# Tuning a helical minibinder against a DUF2384 protein

The starting design was a 92-residue minibinder that laid its second helix along a DUF2384 domain-containing protein from Xanthomonadaceae, with its first and third helices adding contacts at either end.

Target sequence, possibly a single domain of the protein: MSDRDDWDRFVAAIATEWVDNPTTRKILQLTSDKDLAMAIWACLRSQSLEWMQRAVPVLDGARPIDMLSSESAKDKLRWVLISNPWW

Starting binder: SPLTEKERKEWIRLLKEGGKEFDELFEKVKDSLPDKIFAKAIRIENQPEYLVDLALEPEFPPDIEKYKKKLEELLKEEKEIIEILKKALAKQ

Predicted starting complex, target first:
Amino acid sequence: MSDRDDWDRFVAAIATEWVDNPTTRKILQLTSDKDLAMAIWACLRSQSLEWMQRAVPVLDGARPIDMLSSESAKDKLRWVLISNPWW
Amino acid sequence: SPLTEKERKEWIRLLKEGGKEFDELFEKVKDSLPDKIFAKAIRIENQPEYLVDLALEPEFPPDIEKYKKKLEELLKEEKEIIEILKKALAKQ
């Protein structure tokens, strides 16, 4: 799964941006997935929690928080995060 | 699309041409890149297709100025990284 190797390498590159604060603790609590939490923080920062609960057009209107139920749904979320969508 | 027809066609062309060159170079050298360059490059690789899709929608995103700014930033960053990728390829 070459896309997953790219994801793991991306996460490794941005892992040093992770910090412990009330926002990142909540992201980790909601995702229960440290790698995903780090990517969300790296991409969205102070807007992370709002973004996770917002209907996102690139996800066909799904909320990121509702995409955590399967690896397939999480793979779509991973792709969105690597793409750095501003929308 | 709130872009003029000429602007829309030109921006789609630039995104597709730049994206194609970028993807070809990146695939050839990505295993040898420093991780920080890899992280910047992988974000750029996925954006042109996304921005083309947005430009083709009947209803453009509500914030046209944000789209234009993102497009300009992407094209600039893409050029910068392409030069890095070309140098990495020449070393192989």

At one end, binder Lys30 and Asp35 formed salt bridges with target Asp6 and Arg9, respectively. In the middle, binder Phe38, Ala39, Ile42, Arg43 and Asn46 covered target Asp6, Arg9, Phe10, Ile82 and Ser83. Further along, binder Tyr50 lay against target Val58 and Pro85, while binder Leu54, Lys66, Tyr67 and Lys70 gathered around target Trp86.

All structures and outcomes here came from a structure prediction model, and real binding may differ.

## Candidate 1: E57L + P62Y

Binder loop residues Glu57 and Pro62 had no lasting contact with the target. With both replaced, the design came out ahead in the prediction and became the parent sequence.

Tyr62 rested against target Pro57 and Trp87, and Leu57 grazed that same proline, although binder Leu54 left target Trp86. Extending the nonpolar interface probably helped, but neither change can be credited alone.

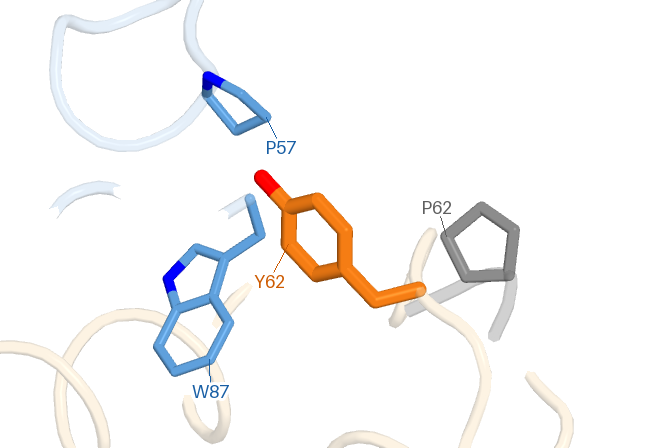
P62Y beside target Pro57 and Trp87, with the old side chain gray, the new one orange and target residues blue. The close-ups each come from a single predicted structure, whose polar contacts are dashed; the description keeps to bonds found in a majority of the models.

## Candidate 2: A39W + K66I

Binder Ala39, in helix 2, sat against target Phe10, and Lys66, in helix 3, brushed target Trp86. The pair was predicted to be very harmful. The model found no reliable binding position, possibly because tryptophan needed much more room than alanine, though K66I may have contributed.

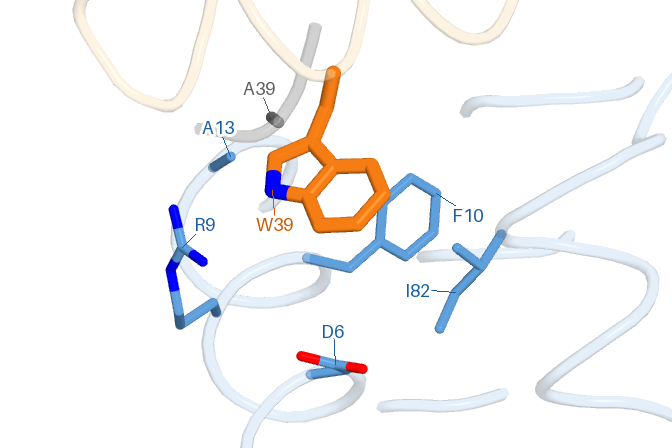
A39W among target Asp6, Arg9, Phe10, Ala13 and Ile82.

## Candidate 3: L51V

Leu51, in the binder's second helix, made only glancing contact with target Trp87. Valine gave a poorer predicted binder. Its placement was too uncertain for contacts to explain why, but valine's shorter reach and lower helix propensity are plausible causes.

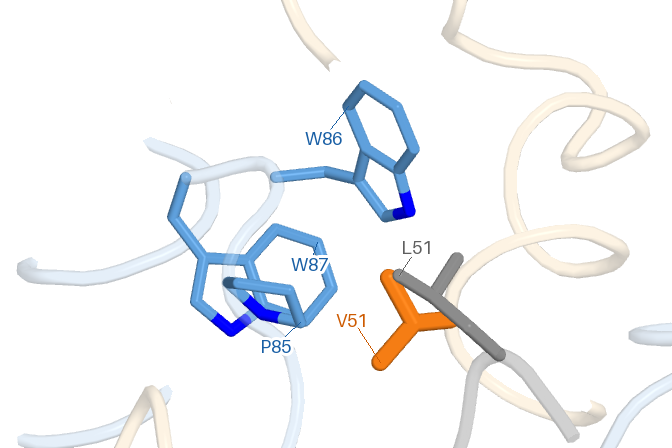
L51V near target Pro85, Trp86 and Trp87.

## Candidate 4: P34F

Binder Pro34, in the loop before helix 2, lightly touched target Arg9. By the model, the phenylalanine version was much less likely to bind. No dependable complex emerged. Proline restricts the backbone, and it may have helped shape the turn facing Arg9.

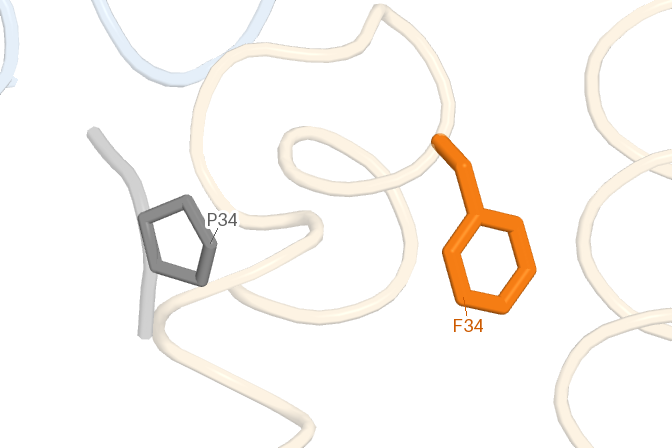
P34F laid onto the parent's pose, with no target residue close enough to draw.

## Candidate 5: I42R + E49F

In binder helix 2, Ile42 contacted target Asp6 and Ile82, while Glu49 just reached target Trp79. This candidate fell behind in the prediction. The model could not place it with confidence. Arginine may have suited the partly nonpolar site poorly, but the two effects could not be separated.

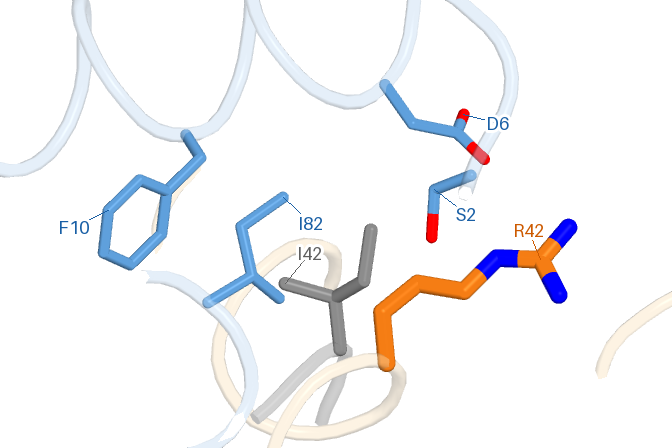
I42R laid onto the parent's pose, near target Ser2, Asp6, Phe10 and Ile82.

## Candidate 6: K30W + R43L

Binder Lys30, in helix 1, paired with target Asp6 and hydrogen-bonded through its backbone to target Arg9. Arg43, in helix 2, lay against target Phe10 and Asn84. Replacing both produced a far poorer predicted binder, with no well-defined position on the target. Removing positive charges near the target's acidic N-terminal region may have been costly.

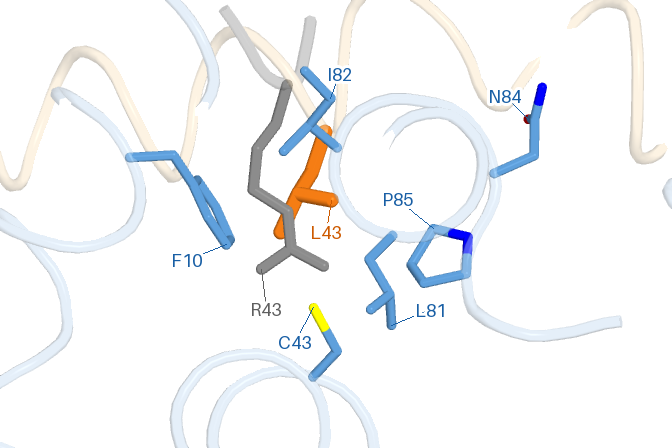
R43L with target Phe10, Leu81, Ile82 and Asn84 among its neighbours.

## Candidate 7: I42V + L54V

Two side chains in binder helix 2 were shortened: Ile42, which met target Asp6 and Ile82, and Leu54, which met target Trp87. The combination was predicted to be harmful.

Val42 kept its partners and added target Phe10, whereas Val54 only skimmed target Val58. Thinner packing at position 54 might explain the result, as might valine's modest fit in helices.

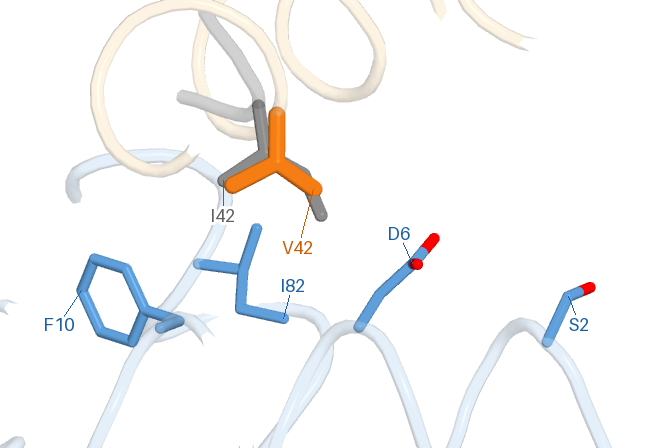
I42V beside target Ser2, Asp6, Phe10 and Ile82.

## Candidate 8: L33E

The backbone of binder loop residue Leu33 hydrogen-bonded to target Arg9. Glutamate left the design far behind in the prediction, without a trustworthy pose. A backbone bond does not require leucine, so the likelier problem was that a charged side chain unsettled the loop presenting it.

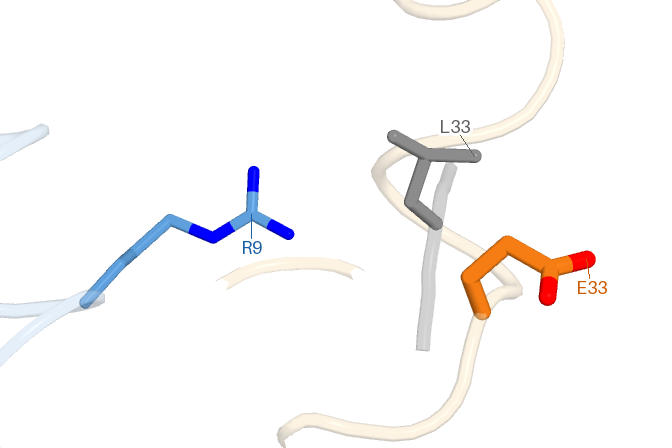
L33E next to target Arg9.

## Candidate 9: L33E + R43L

This candidate changed both binder Leu33, with its backbone bond to target Arg9, and binder Arg43, which touched target Phe10 and Asn84. The model rated it much less likely to bind and left its position unresolved. L33E alone had already done similar damage, so little could be learned about R43L except that it offered no rescue.

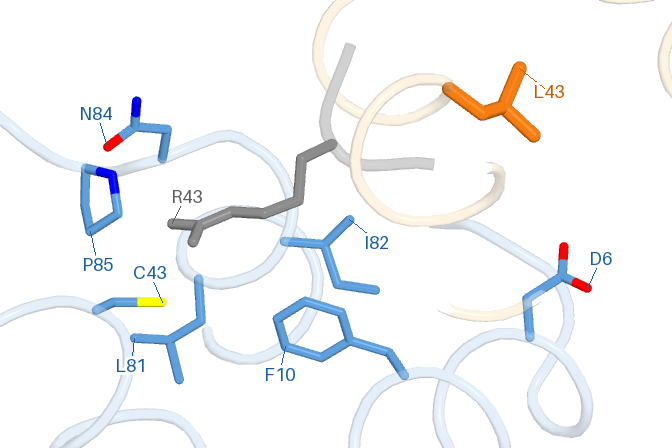
R43L laid onto the parent's pose, near target residues including Phe10, Ile82 and Asn84.

## Candidate 10: F38Q + L54T

Along binder helix 2, Phe38 covered target Asp6 and Arg9, and Leu54 leaned on target Trp87. The polar replacements made a poorer predicted binder.

The pose shifted, with Gln38 holding no stable contact and Thr54 meeting target Val58. Binder Ile42 gained target Arg9 and Phe10, but binder Lys30 and Leu33 lost their backbone bonds to Arg9. Lys30 also lost its salt bridge and sat near Arg9's like charge. Phe38 may have braced this polar network, although it was not changed alone.

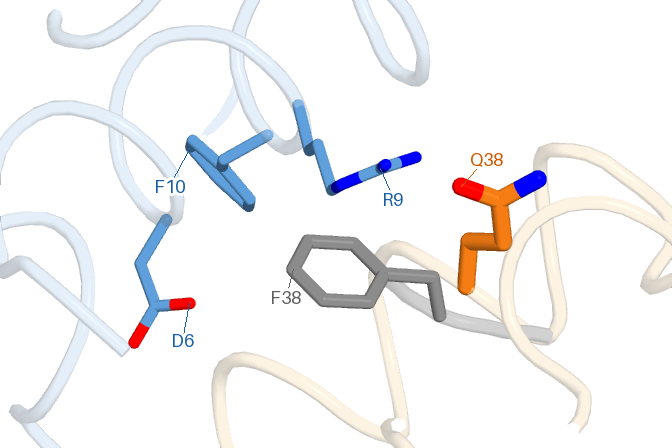
F38Q facing target Asp6, Arg9 and Phe10.

## Candidate 11: E49D

Binder Glu49, at the fringe of target Trp79, was shortened by one methylene while keeping its charge. The design came out far ahead in the prediction, and E49D joined E57L + P62Y in the parent sequence.

Asp49 still only grazed Trp79, so its own contacts did not explain the gain. Elsewhere, binder Arg43 settled against target Ile82 and hydrogen-bonded to the backbone of target Asn84. Binder Ile42 traded target Ile82 for Phe10, and binder Tyr62 left target Pro57 and Trp87. The shorter side chain perhaps let the middle of helix 2 seat better.

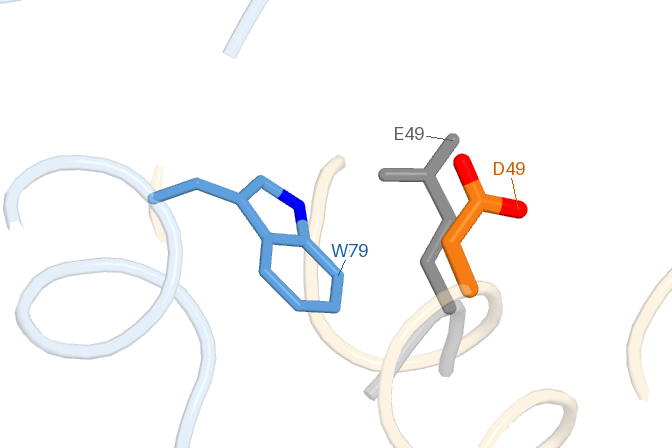
E49D beside target Trp79.

## Candidate 12: K6E + N46H

Binder Lys6, in helix 1, had no regular target partner, while Asn46, in helix 2, touched target Ile82 and Ser83. Together the changes were predicted to be helpful, and both were carried into the parent sequence.

His46 kept those contacts and reached target Met1, and binder Asp53 came against target Trp79. Glu6 made no persistent contact. The larger histidine ring plausibly filled the site better, though a charge effect from K6E cannot be excluded.

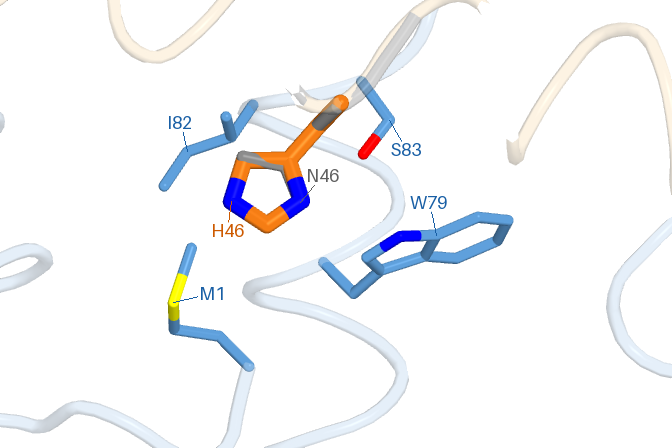
N46H among target Met1, Trp79, Ile82 and Ser83.

## Candidate 13: L51F

In the updated parent, binder Leu51 nestled against target Pro85 and Trp86. Phenylalanine made the design much less likely to bind, by the model.

The ring retained only Pro85. Binder Tyr62 lost target Trp86, Phe38 lost target Asp6, and Asp35 lost its salt bridge to target Arg9. New contacts from binder Lys30 to target Met1 and Asp35 to target Ala13 evidently did not compensate. Since valine had also fared poorly, the site seemed to prefer leucine's particular size and shape.

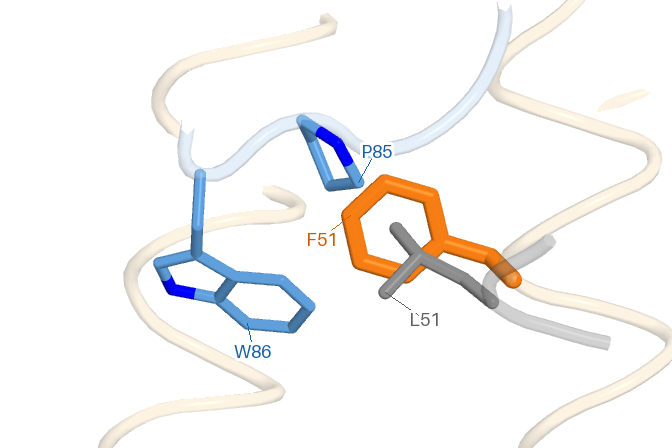
L51F beside target Pro85 and Trp86.

## Candidate 14: L51F + E59D

The change at binder Leu51, neighbour of target Pro85 and Trp86, was paired with one at Glu59, a binder loop residue without steady contacts. The result was a far poorer predicted binder.

Here Phe51 kept only Trp86, which binder Tyr50 also reached, and Asp59 remained unengaged. Given its effect alone, L51F was the probable cause.

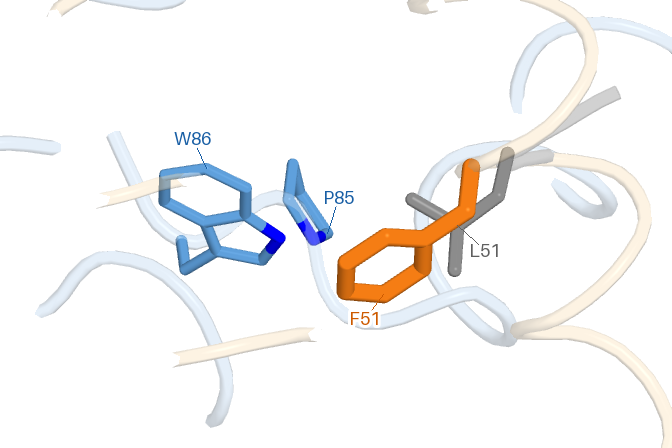
L51F shown with target Pro85 and Trp86.

## Candidate 15: P34S + L51F

Binder Pro34 skimmed target Arg9, while Leu51 spanned target Pro85 and Trp86. Changing both put the design far behind its parent in the prediction.

Ser34 had no lasting partner, and Phe51 held only Pro85. Binder Lys66 lost target Trp86, although Asp35 gained target Ala13 and Ile42 gained target Ile82. Phenylalanine had again failed to cover both of leucine's partners, which suggested poor fit and left serine's contribution unknown.

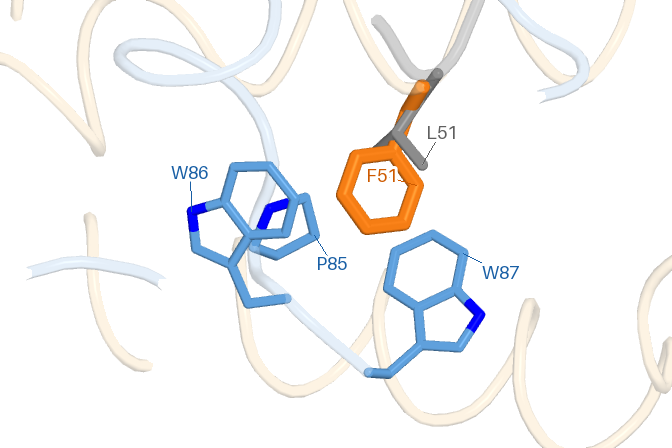
L51F near target Pro85, Trp86 and Trp87.

## Candidate 16: A39I

Binder Ala39 now made only faint contact with target Phe10 and Ala13. Isoleucine was predicted to be strongly harmful.

Ile39 pressed against both, and binder Ile42 gained target Ile82. However, binder Arg43 lost target Phe10 and its hydrogen bond to the Ile82 backbone, while binder Leu51 lost target Trp86. Extra bulk apparently displaced more useful interactions, a reading also consistent with the candidate carrying A39W.

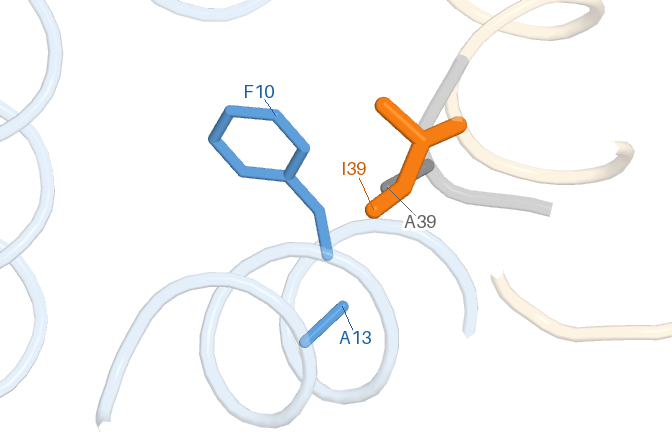
A39I facing target Phe10 and Ala13.

## Candidate 17: E59D

Binder loop residue Glu59, which had no consistent target contact, was changed on its own. The change was predicted to be harmless but brought no clear gain, so the parent sequence stayed. Asp59 was equally unengaged, supporting L51F as the source of candidate 14's decline.

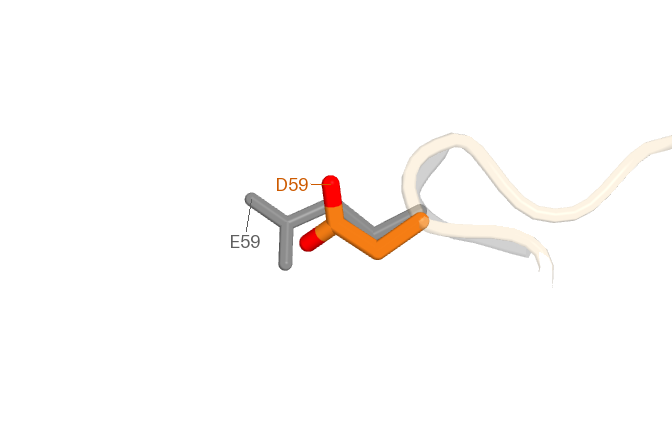
E59D, with no target residue near enough to draw.

## The resulting design and what the predictions favor

The best design was candidate 12, carrying K6E + N46H + E49D + E57L + P62Y. It was a far better predicted binder than the start, with a confidently modelled interface.

Final binder: SPLTEEERKEWIRLLKEGGKEFDELFEKVKDSLPDKIFAKAIRIEHQPDYLVDLALLPEFPYDIEKYKKKLEELLKEEKEIIEILKKALAKQ

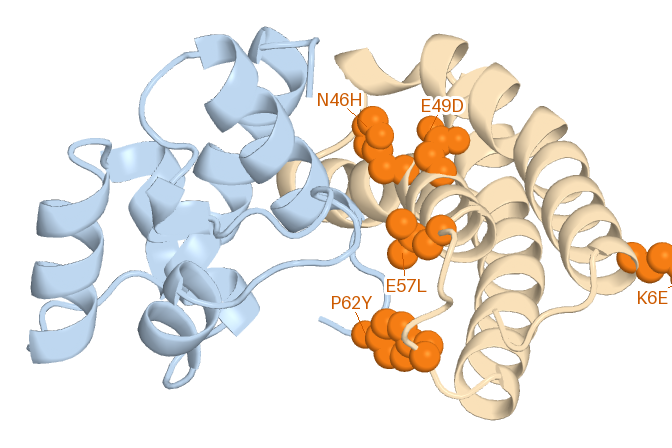
The final complex, with the target pale blue, the binder pale orange and side chains that differ from the start as orange spheres.

Around target Asp6 and Arg9, the predictions favor complementary charges at binder Lys30 and Asp35, an aromatic Phe38, and a preserved Leu33 and Pro34 loop. Near target Phe10, they favor a small residue at binder position 39 and a nonpolar one at 42. Binder Arg43 completed this region by hydrogen-bonding to the backbone of target Leu81, Ile82 and Asn84. Further along, the short acidic Asp49 gave the binder its clearest single gain, while His46 was favored together with Glu6.

The target's nonpolar patch is best matched, in the model, by closely fitted side chains: binder Tyr50 across target Val58, Trp79 and Pro85, Leu51 on target Pro85 and Trp86, and Leu57 on target Pro57. Binder Leu54, Tyr62, Lys66 and Lys70 supplied further cover for Trp86.

The predictions argue against bulk at binder position 39, a negative charge at 33, phenylalanine at 34, and either valine or phenylalanine at 51. They favor added contact only where the existing polar anchors and the packing around target Trp86 survive.